Changing a nanobody against aspartate 1-decarboxylase, one variant at a time

The target was a bacterial aspartate 1-decarboxylase and the binder a nanobody, with residues numbered straight along each chain as shown.

Target sequence: MYRTMMKSKIHRATVTQADLHYVGSLTIDADLMDSADLLPGERVDIVDIDNGARLSTYVIEGPRNSGVIGINGAAARLISPGDLVIVIAYAMVTDEDAAKLEPRVVFVDGENRVAGLGSDPAGVPAGSELRRGDVADG

Starting binder, the first working design: EVQLVESGGGLVQPGGSLRLSCAASGYTISNSMMGWYRQAPGKGREFVAAITSSGSTAYADSVKGRFTISRDNSKNTVYLQMNSLRAEDTAVYYCAAQPNGASLRNYWGQGTQVTVSS

In silico complex, binder last:
């Protein structure tokens, strides 16, 4: 049996541009795609933290070292430049492999540069207000 | 069995340099994102640097300009060059491997101690 599992995500990236009249897609800085293990054409979900919108699209490469997160097409009515988003990629894996899967979590700064990489499911970005769920206070 | 073994830690004076190595066995790093993390006493583990399989690098703000991550796939080894060391860099440094694709867990070394003091 196969399960759809989160493979990677880009956590709290800042949308840099939105173009209502372009073909529906998500433009991502190619260095950031490499860090998140994303290939051109790969299906992703986008969750807008500022308004709760969620949609699916596919990724296209943007210029390296640009920090670009571009919302293209009708999604531009829901997601605006300056919004914080989570970009989530999924994979179909067997039940057996699903138990072993550790997703890649990419944390970025305000310029969409990698500022942290999560290999710990309970991990939080440095300086984050989020708390780790696995650490006892004391 | 997959093992990541860090080496090159030690005691160094402020302003000094160290080069950490992480040798992998039972696992080929060429298709992985490799990273360095550190944990100071009483603190959580924090990101230091990463290098993708394509060679793109990322650094925590606290180490930018002082630390350089590199990889040598032919030696199955990743490095962290640490220059201009400061007391706040004192920590146990861990190597991590995050395989590309969907089927493999992440791997961690046991750590190497770096102590910066006069």

Everything reported here, structures and outcomes alike, was computed by a structure prediction model, and none of it has been checked by experiment.

1. The first variant carried two neighboring mutations in CDR3, the binder's third loop: G101→A and A102→P. Its predicted affinity went up, so both mutations were carried into the working design. The backbone of residue 101 kept its hydrogen bond to the target's D37. Residue 102 had only grazed the target's K7 and A91, and as proline it held no steady contact. Nearby, the binder's L104 now packed against the target's L101. One possible reason is that alanine and proline are both less flexible than the residues they replaced, which may have steadied the loop.

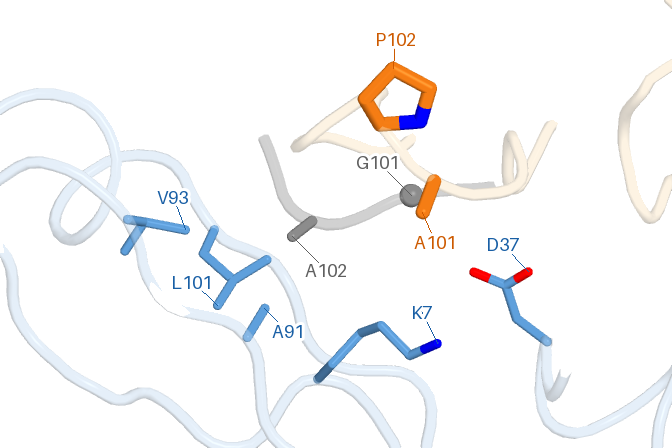
G101→A and A102→P near the target's K7, D37, A91, V93 and L101, with the old side chains in gray, the new ones in orange and the target's residues in blue. Dashes in these pictures mark polar contacts in a single prediction; the text goes by what most predictions agree on, which may be fewer bonds.

2. The next variant stayed in CDR3, with N100→D and L104→F. Taken as a whole, it may well bind the target less tightly than the working design, by the model's estimate, so neither mutation was kept. N100 had hydrogen-bonded to the target's R104 and packed on its D37. The aspartate formed a salt bridge with R104 but put a second negative charge close to D37, which probably offset some of the gain. F104 kept its backbone bonding with the target's E102 and touched V93 and L101, but lost D97 and K100. The two effects can't be separated here.

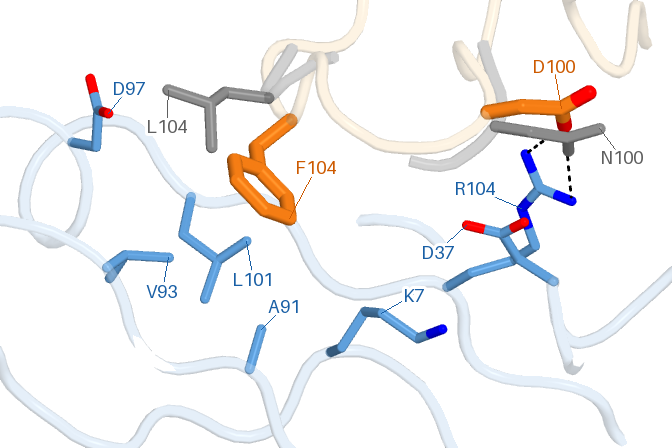
N100→D and L104→F near the target's K7, D37, A91, V93, D97, L101 and R104.

3. This variant had three mutations: M33→F in CDR1, and Q98→Y and L104→V in CDR3. Together they were predicted to render the binder much less potent than the working design, and they were dropped. In the working design, M33 packed on the target's R104 and L117, the backbone of Q98 bonded to R104, and L104 covered D97, K100 and L101. The model could not place the variant with any confidence, so there were no new contacts to compare. Valine is smaller than leucine and phenylalanine bulkier than methionine, so a poorer fit is plausible, but which change mattered is unknown.

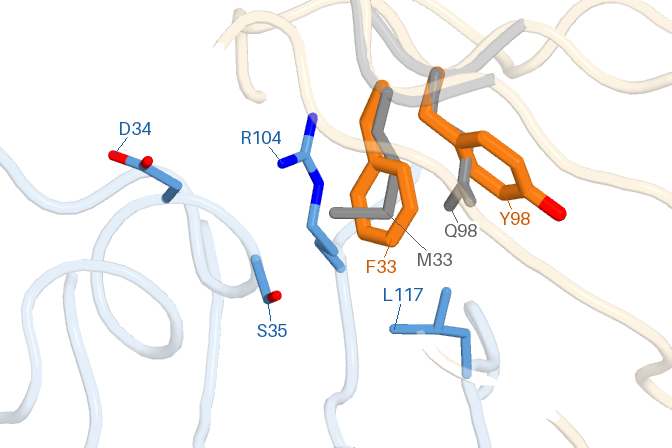
M33→F and Q98→Y, with the variant laid onto the earlier design's pose, near the target's D34, S35, R104 and L117.

4. Here the mutations were Y59→W, at the end of CDR2, and R105→Y in CDR3. In the predictions this variant looked like a far worse binder than the working design, which stayed as it was. Neither original residue had been doing much: Y59 only brushed the target's V114, and R105 made light contact with K100 and E102. Tyrosine at 105 gave up a positive charge beside the acidic E102, which may have hurt. Still, the predicted pose was too uncertain to read, and contacts this light don't really explain so large a drop.

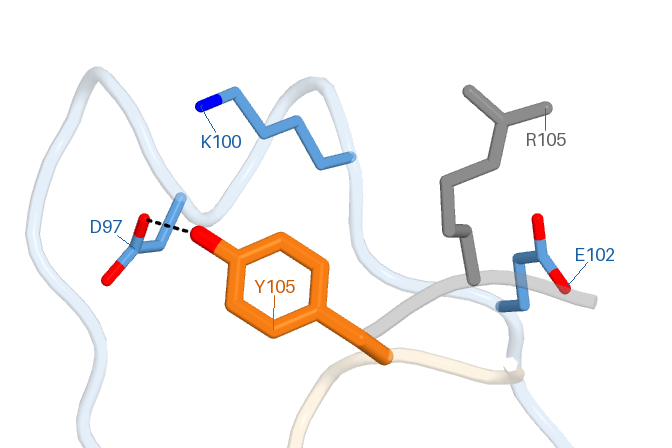
R105→Y near the target's D97, K100 and E102.

5. Next came two CDR2 mutations, S54→L and Y59→I. This variant binds the target much worse, probably, going by the prediction, and the working design was unchanged. S54 had made a hydrogen bond to the target's D34, while Y59 had only a faint touch on V114. Leucine's side chain can't hydrogen-bond, so it would set a greasy group beside a charged aspartate, a likely mismatch. The model gave no trustworthy position for the new complex, and with two mutations at once the blame can't be assigned.

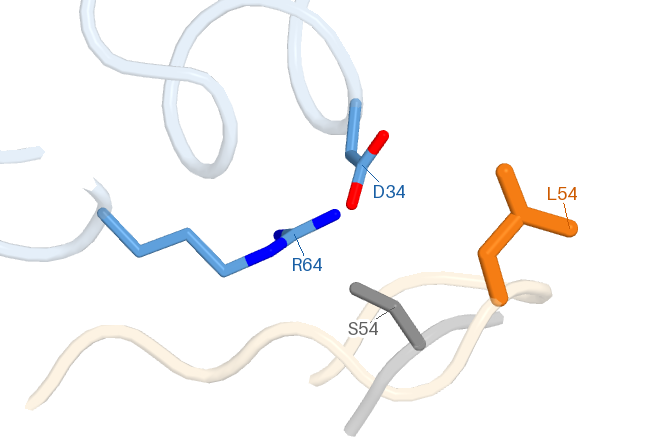
S54→L near the target's D34 and R64.

6. This variant combined A50→V and A58→V, both in CDR2, with R105→K in CDR3. The predicted effect was unfavorable for binding, and the three mutations were set aside. Curiously, the contacts looked no poorer. V50 packed on the target's L117, where A50 had only grazed it; V58 stayed packed on V114, as A58 had been; and K105 touched K100 and E102 as lightly as the arginine did. The contacts don't explain the result. Added bulk at 50 and 58 may have carried a cost that a contact list doesn't show.

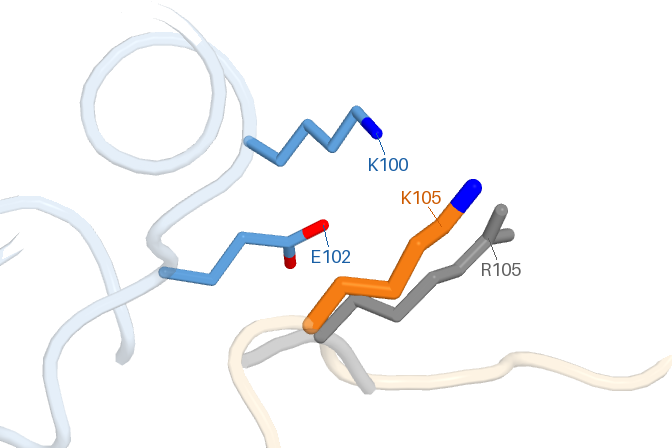
R105→K near the target's K100 and E102.

7. Two CDR3 mutations came next, L104→F and N106→S. Predicted affinity went down, and the working design stood. F104 reached the target's A91, V93 and L101 and kept its backbone bonding with E102, but it no longer packed on D97 or K100. N106 had held E102 through both its backbone and its side chain; S106 kept the side-chain bond and lost the backbone one. A weaker hold on E102 is a reasonable partial explanation, though the phenylalanine may have contributed as well.

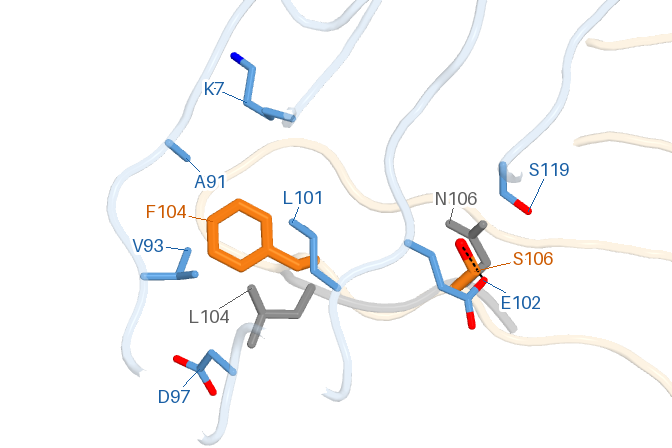
L104→F and N106→S near the target's K7, A91, V93, D97, L101, E102 and S119.

8. This variant paired S54→G in CDR2 with L104→Y in CDR3. As a pair, they may well bind the target less tightly than the working design, the model suggested, and they were not adopted. Glycine has no side chain to bond with, so the contact with the target's D34 disappeared. Y104 gained a hydrogen bond to D37 and packed on K7 and L101, but left D97 and K100. The new polar bond apparently didn't make up for what was lost, and the contacts alone can't divide the loss between the two sites.

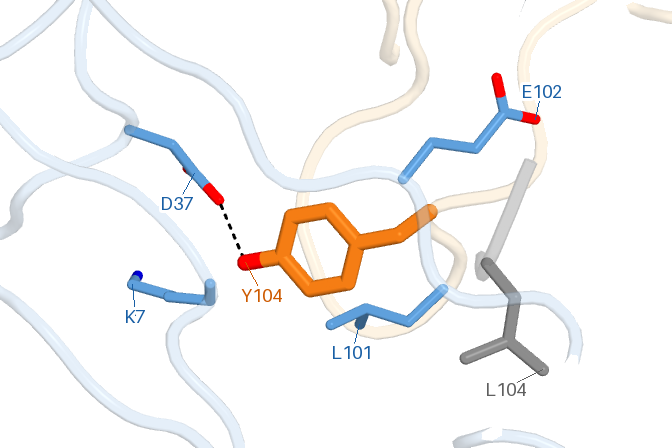
L104→Y, with the old binder laid onto the new pose, near the target's K7, D37, L101 and E102.

9. S54→G appeared again, this time with Q98→Y and R105→K in CDR3. The three were predicted to render the binder about as potent as the working design, which was therefore left alone. The hydrogen bond from S54 to the target's D34 was lost again. Y98 kept its backbone bond to R104 and added packing on L117, and K105 packed more firmly on E102. The binder's Y37 also gained a hydrogen bond to the backbone of L117, while M33 let go of R104 and F47 of L117. Gains and losses seemed roughly to cancel, which suggests that the bond from S54 can be spared.

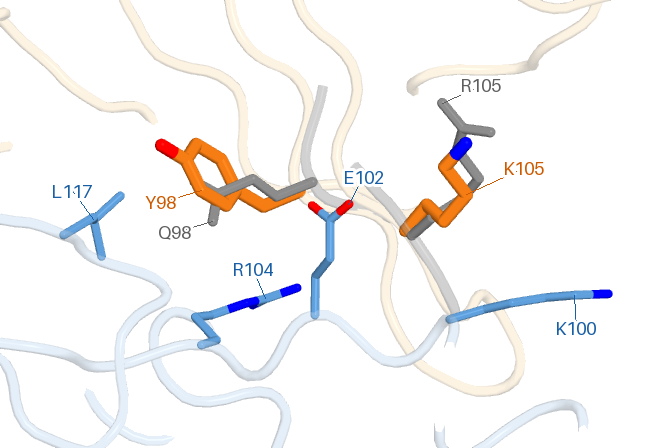
Q98→Y and R105→K near the target's K100, E102, R104 and L117.

10. The mutations here were S54→T in CDR2 and Q98→K in CDR3. In the model's ranking the variant looked like a far worse binder than the working design, and neither mutation went forward. S54 had bonded to the target's D34, and the backbone of Q98 to R104. Lysine at 98 would bring a positive charge toward the positive R104, so repulsion is a fair guess. Threonine is a milder swap, since it keeps the hydroxyl group. No reliable pose emerged, so the guess could not be tested against contacts.

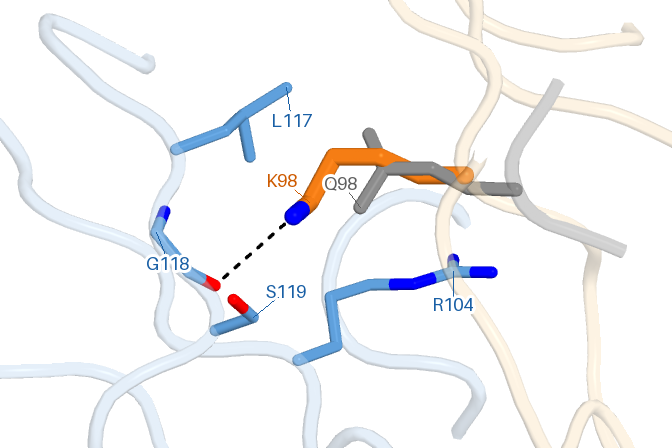
Q98→K near the target's R104, L117, G118 and S119.

11. Two more CDR3 positions changed together: P99→R and N106→L. The variant binds the target much worse, probably, according to the prediction, and the working design held. P99 had bonded to the target's R104 through its backbone, and N106 had gripped E102 through backbone and side chain. Arginine at 99 would sit positive against positive, and leucine at 106 can't offer a side-chain hydrogen bond to E102. Either could have done harm, but the model was unsure where this binder would sit.

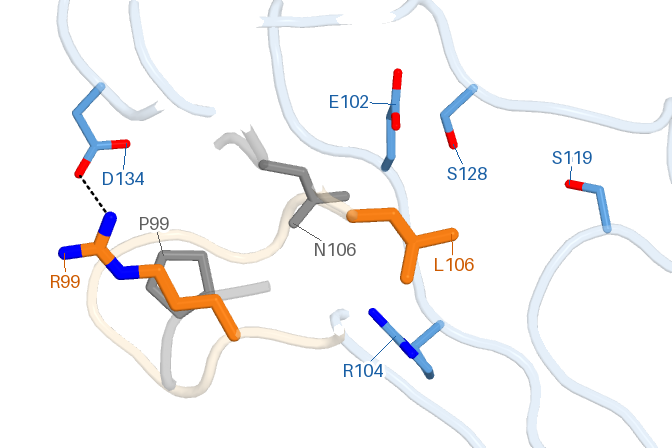
P99→R and N106→L near the target's E102, R104, S119, S128 and D134.

12. Back in CDR2, the mutations were S56→K and T57→P. The predicted effect was favorable for binding, and both joined the working design. S56 had hydrogen-bonded to the target's D31 and packed on it. K56 kept the packing, formed a salt bridge with D31 and added a hydrogen bond to N65, despite lying near the like-charged R113. Residue 57 had no steady contact before or after. The opposite charges of lysine and D31 are the likeliest reason, although a contribution from the proline can't be ruled out.

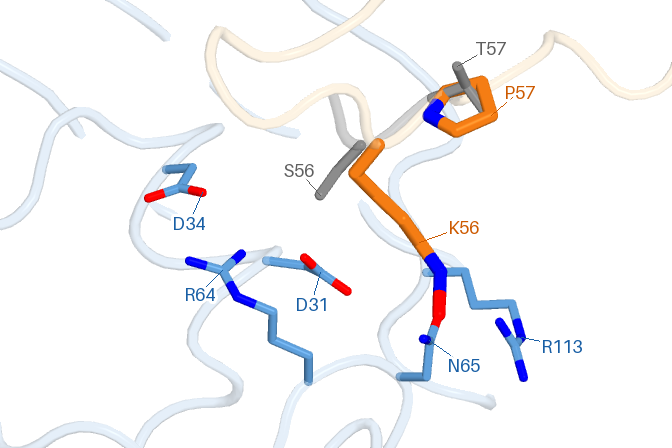
S56→K and T57→P near the target's D31, D34, R64, N65 and R113.

13. This variant changed three positions: M33→L in CDR1, and Q98→L and N100→K in CDR3. Predicted affinity went up, and all three were kept. L33 still packed on the target's S35 but released R104 and L117. L98 preserved the backbone bond to R104. K100 lost the bond to R104 and stayed packed on D37, where its positive charge probably suited the aspartate. Y37 gained a hydrogen bond to the backbone of L117, while S54 lost its bond to D34 and K56 its salt bridge with D31. The improvement belongs to the set, not to any one member.

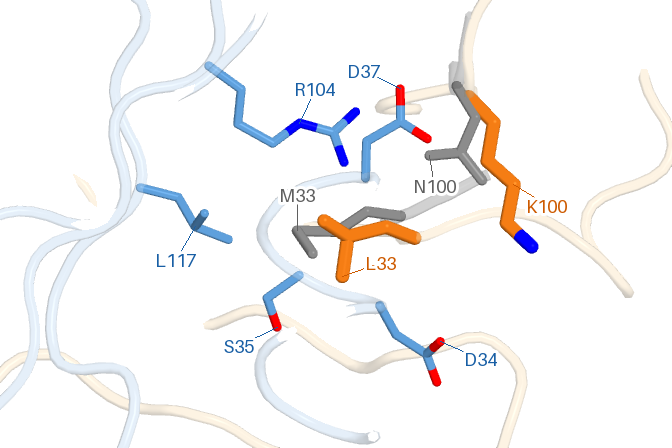
M33→L, Q98→L and N100→K near the target's D34, S35, D37, R104 and L117.

14. The next variant joined L33→W in CDR1 to A101→T in CDR3. Taken together, they may well bind the target far less tightly than the working design, in the model's view, and both were discarded. L33 had packed on the target's S35, and the backbone of A101 had bonded to D37. Tryptophan is much larger than leucine, so crowding at 33 is a sensible suspicion. The predicted placement was too doubtful to confirm it, or to clear the threonine.

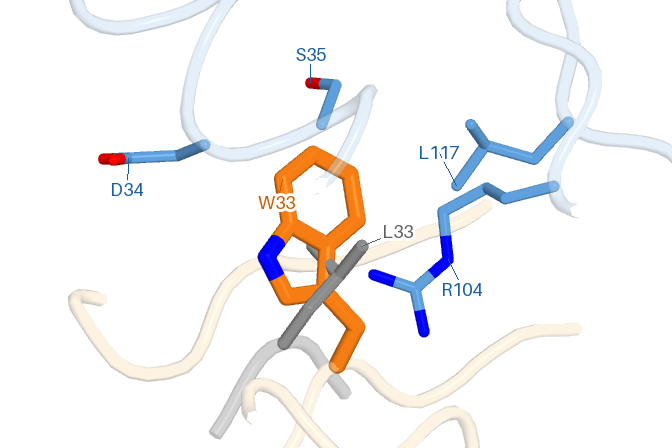
L33→W near the target's D34, S35, R104 and L117.

15. Two CDR3 mutations followed, P99→D and A101→Y. They were predicted to render the binder less potent than the working design, so they were left out. D99 lost the backbone bond to the target's R104 and barely met it, even though their charges are opposite. Y101 kept its backbone bond to D37, packed on K7 and A91, and bonded to the backbone of M92. Elsewhere, L104 gave up D97 and K100, and R105 gave up E102. The larger tyrosine may have gained its contacts at its neighbors' expense.

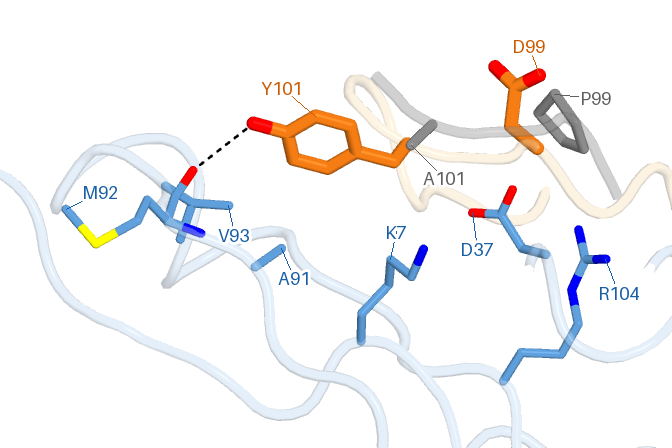
P99→D and A101→Y near the target's K7, D37, A91, M92, V93 and R104.

16. Here L104→Y returned, now with R105→K, both in CDR3. The variant looked like a worse binder than the working design, again by prediction, and was not carried forward. Y104 packed on the target's V93 and D97 and hydrogen-bonded to D97, but lost K100 and L101. K105 stayed packed on E102, as R105 had been. Around them, K100 of the binder came away from D37, and N106 lost its side-chain bond to E102. Swapping a greasy side chain for a larger, polar one seems to have disturbed its surroundings.

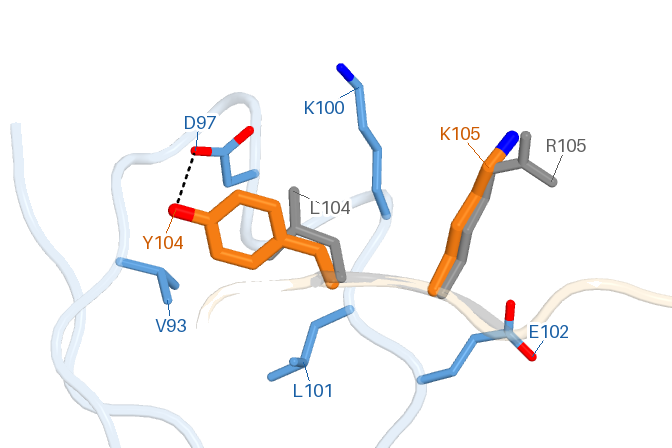
L104→Y and R105→K near the target's V93, D97, K100, L101 and E102.

17. The last variant put K56→N in CDR2 and N106→K in CDR3. It binds the target much worse, probably, in the model's estimate, and the working design stayed put. N56 hydrogen-bonded to the target's D31 but lost the bond to N65 and the positive charge. K106 only skimmed E102, G118 and S119, where N106 had bonded to E102 through backbone and side chain. Opposite charge evidently didn't replace that hold, and its loss may account for much of the drop.

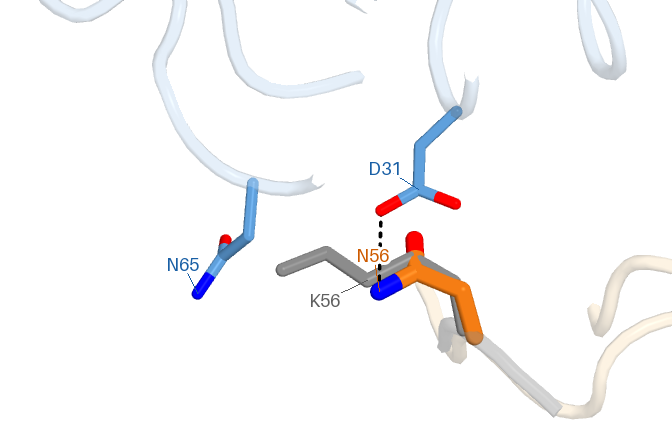
K56→N near the target's D31 and N65.

The working design after trial 13 was therefore the overall best, predicted to be far better than the start. It carried M33→L, S56→K, T57→P, Q98→L, N100→K, G101→A and A102→P.

Final binder: EVQLVESGGGLVQPGGSLRLSCAASGYTISNSLMGWYRQAPGKGREFVAAITSSGKPAYADSVKGRFTISRDNSKNTVYLQMNSLRAEDTAVYYCAALPKAPSLRNYWGQGTQVTVSS

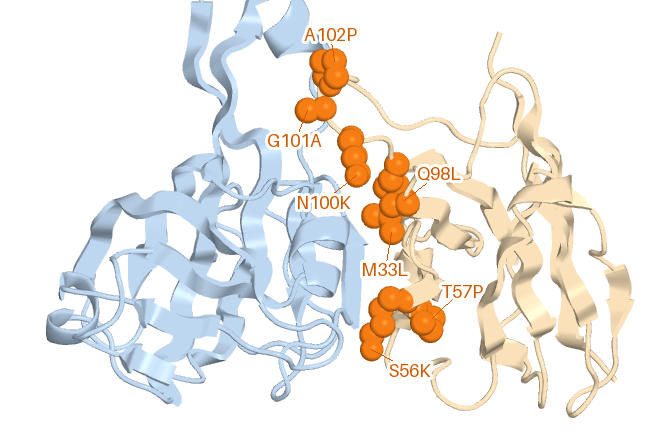
The whole final complex, with the target in pale blue, the binder in pale orange and the side chains that differ from the start as orange spheres.

So what did this target want from a binder, as far as the predictions go? They favored a CDR3 that holds the target's R104 through the backbone at 98 and 99, and D37 through the backbone at 101. Leucine served well at 98, while lysine there came with a large drop. Proline was the best residue tried at 99, and small alanine at 101. Position 100 faces D37, so lysine looks more suitable than aspartate.

Position 104 favored leucine, which covers D97, K100 and L101; phenylalanine, tyrosine and valine all appeared only in weaker variants, though always with other mutations. Asparagine at 106 was worth keeping for its double hold on E102, since serine, leucine and lysine all came with losses. At 105 a positive charge seems sensible beside E102, with arginine the safer choice.

In CDR2, lysine at 56 suits the acidic D31, while the bond from S54 to D34 looks dispensable. In CDR1, a medium-sized greasy residue at 33 is favored over a bulky aromatic one. The framework residues Y37 and F47 cover the stretch from A115 to L117 and were never mutated. Most mutations were tried in company, so these are leanings, not rules.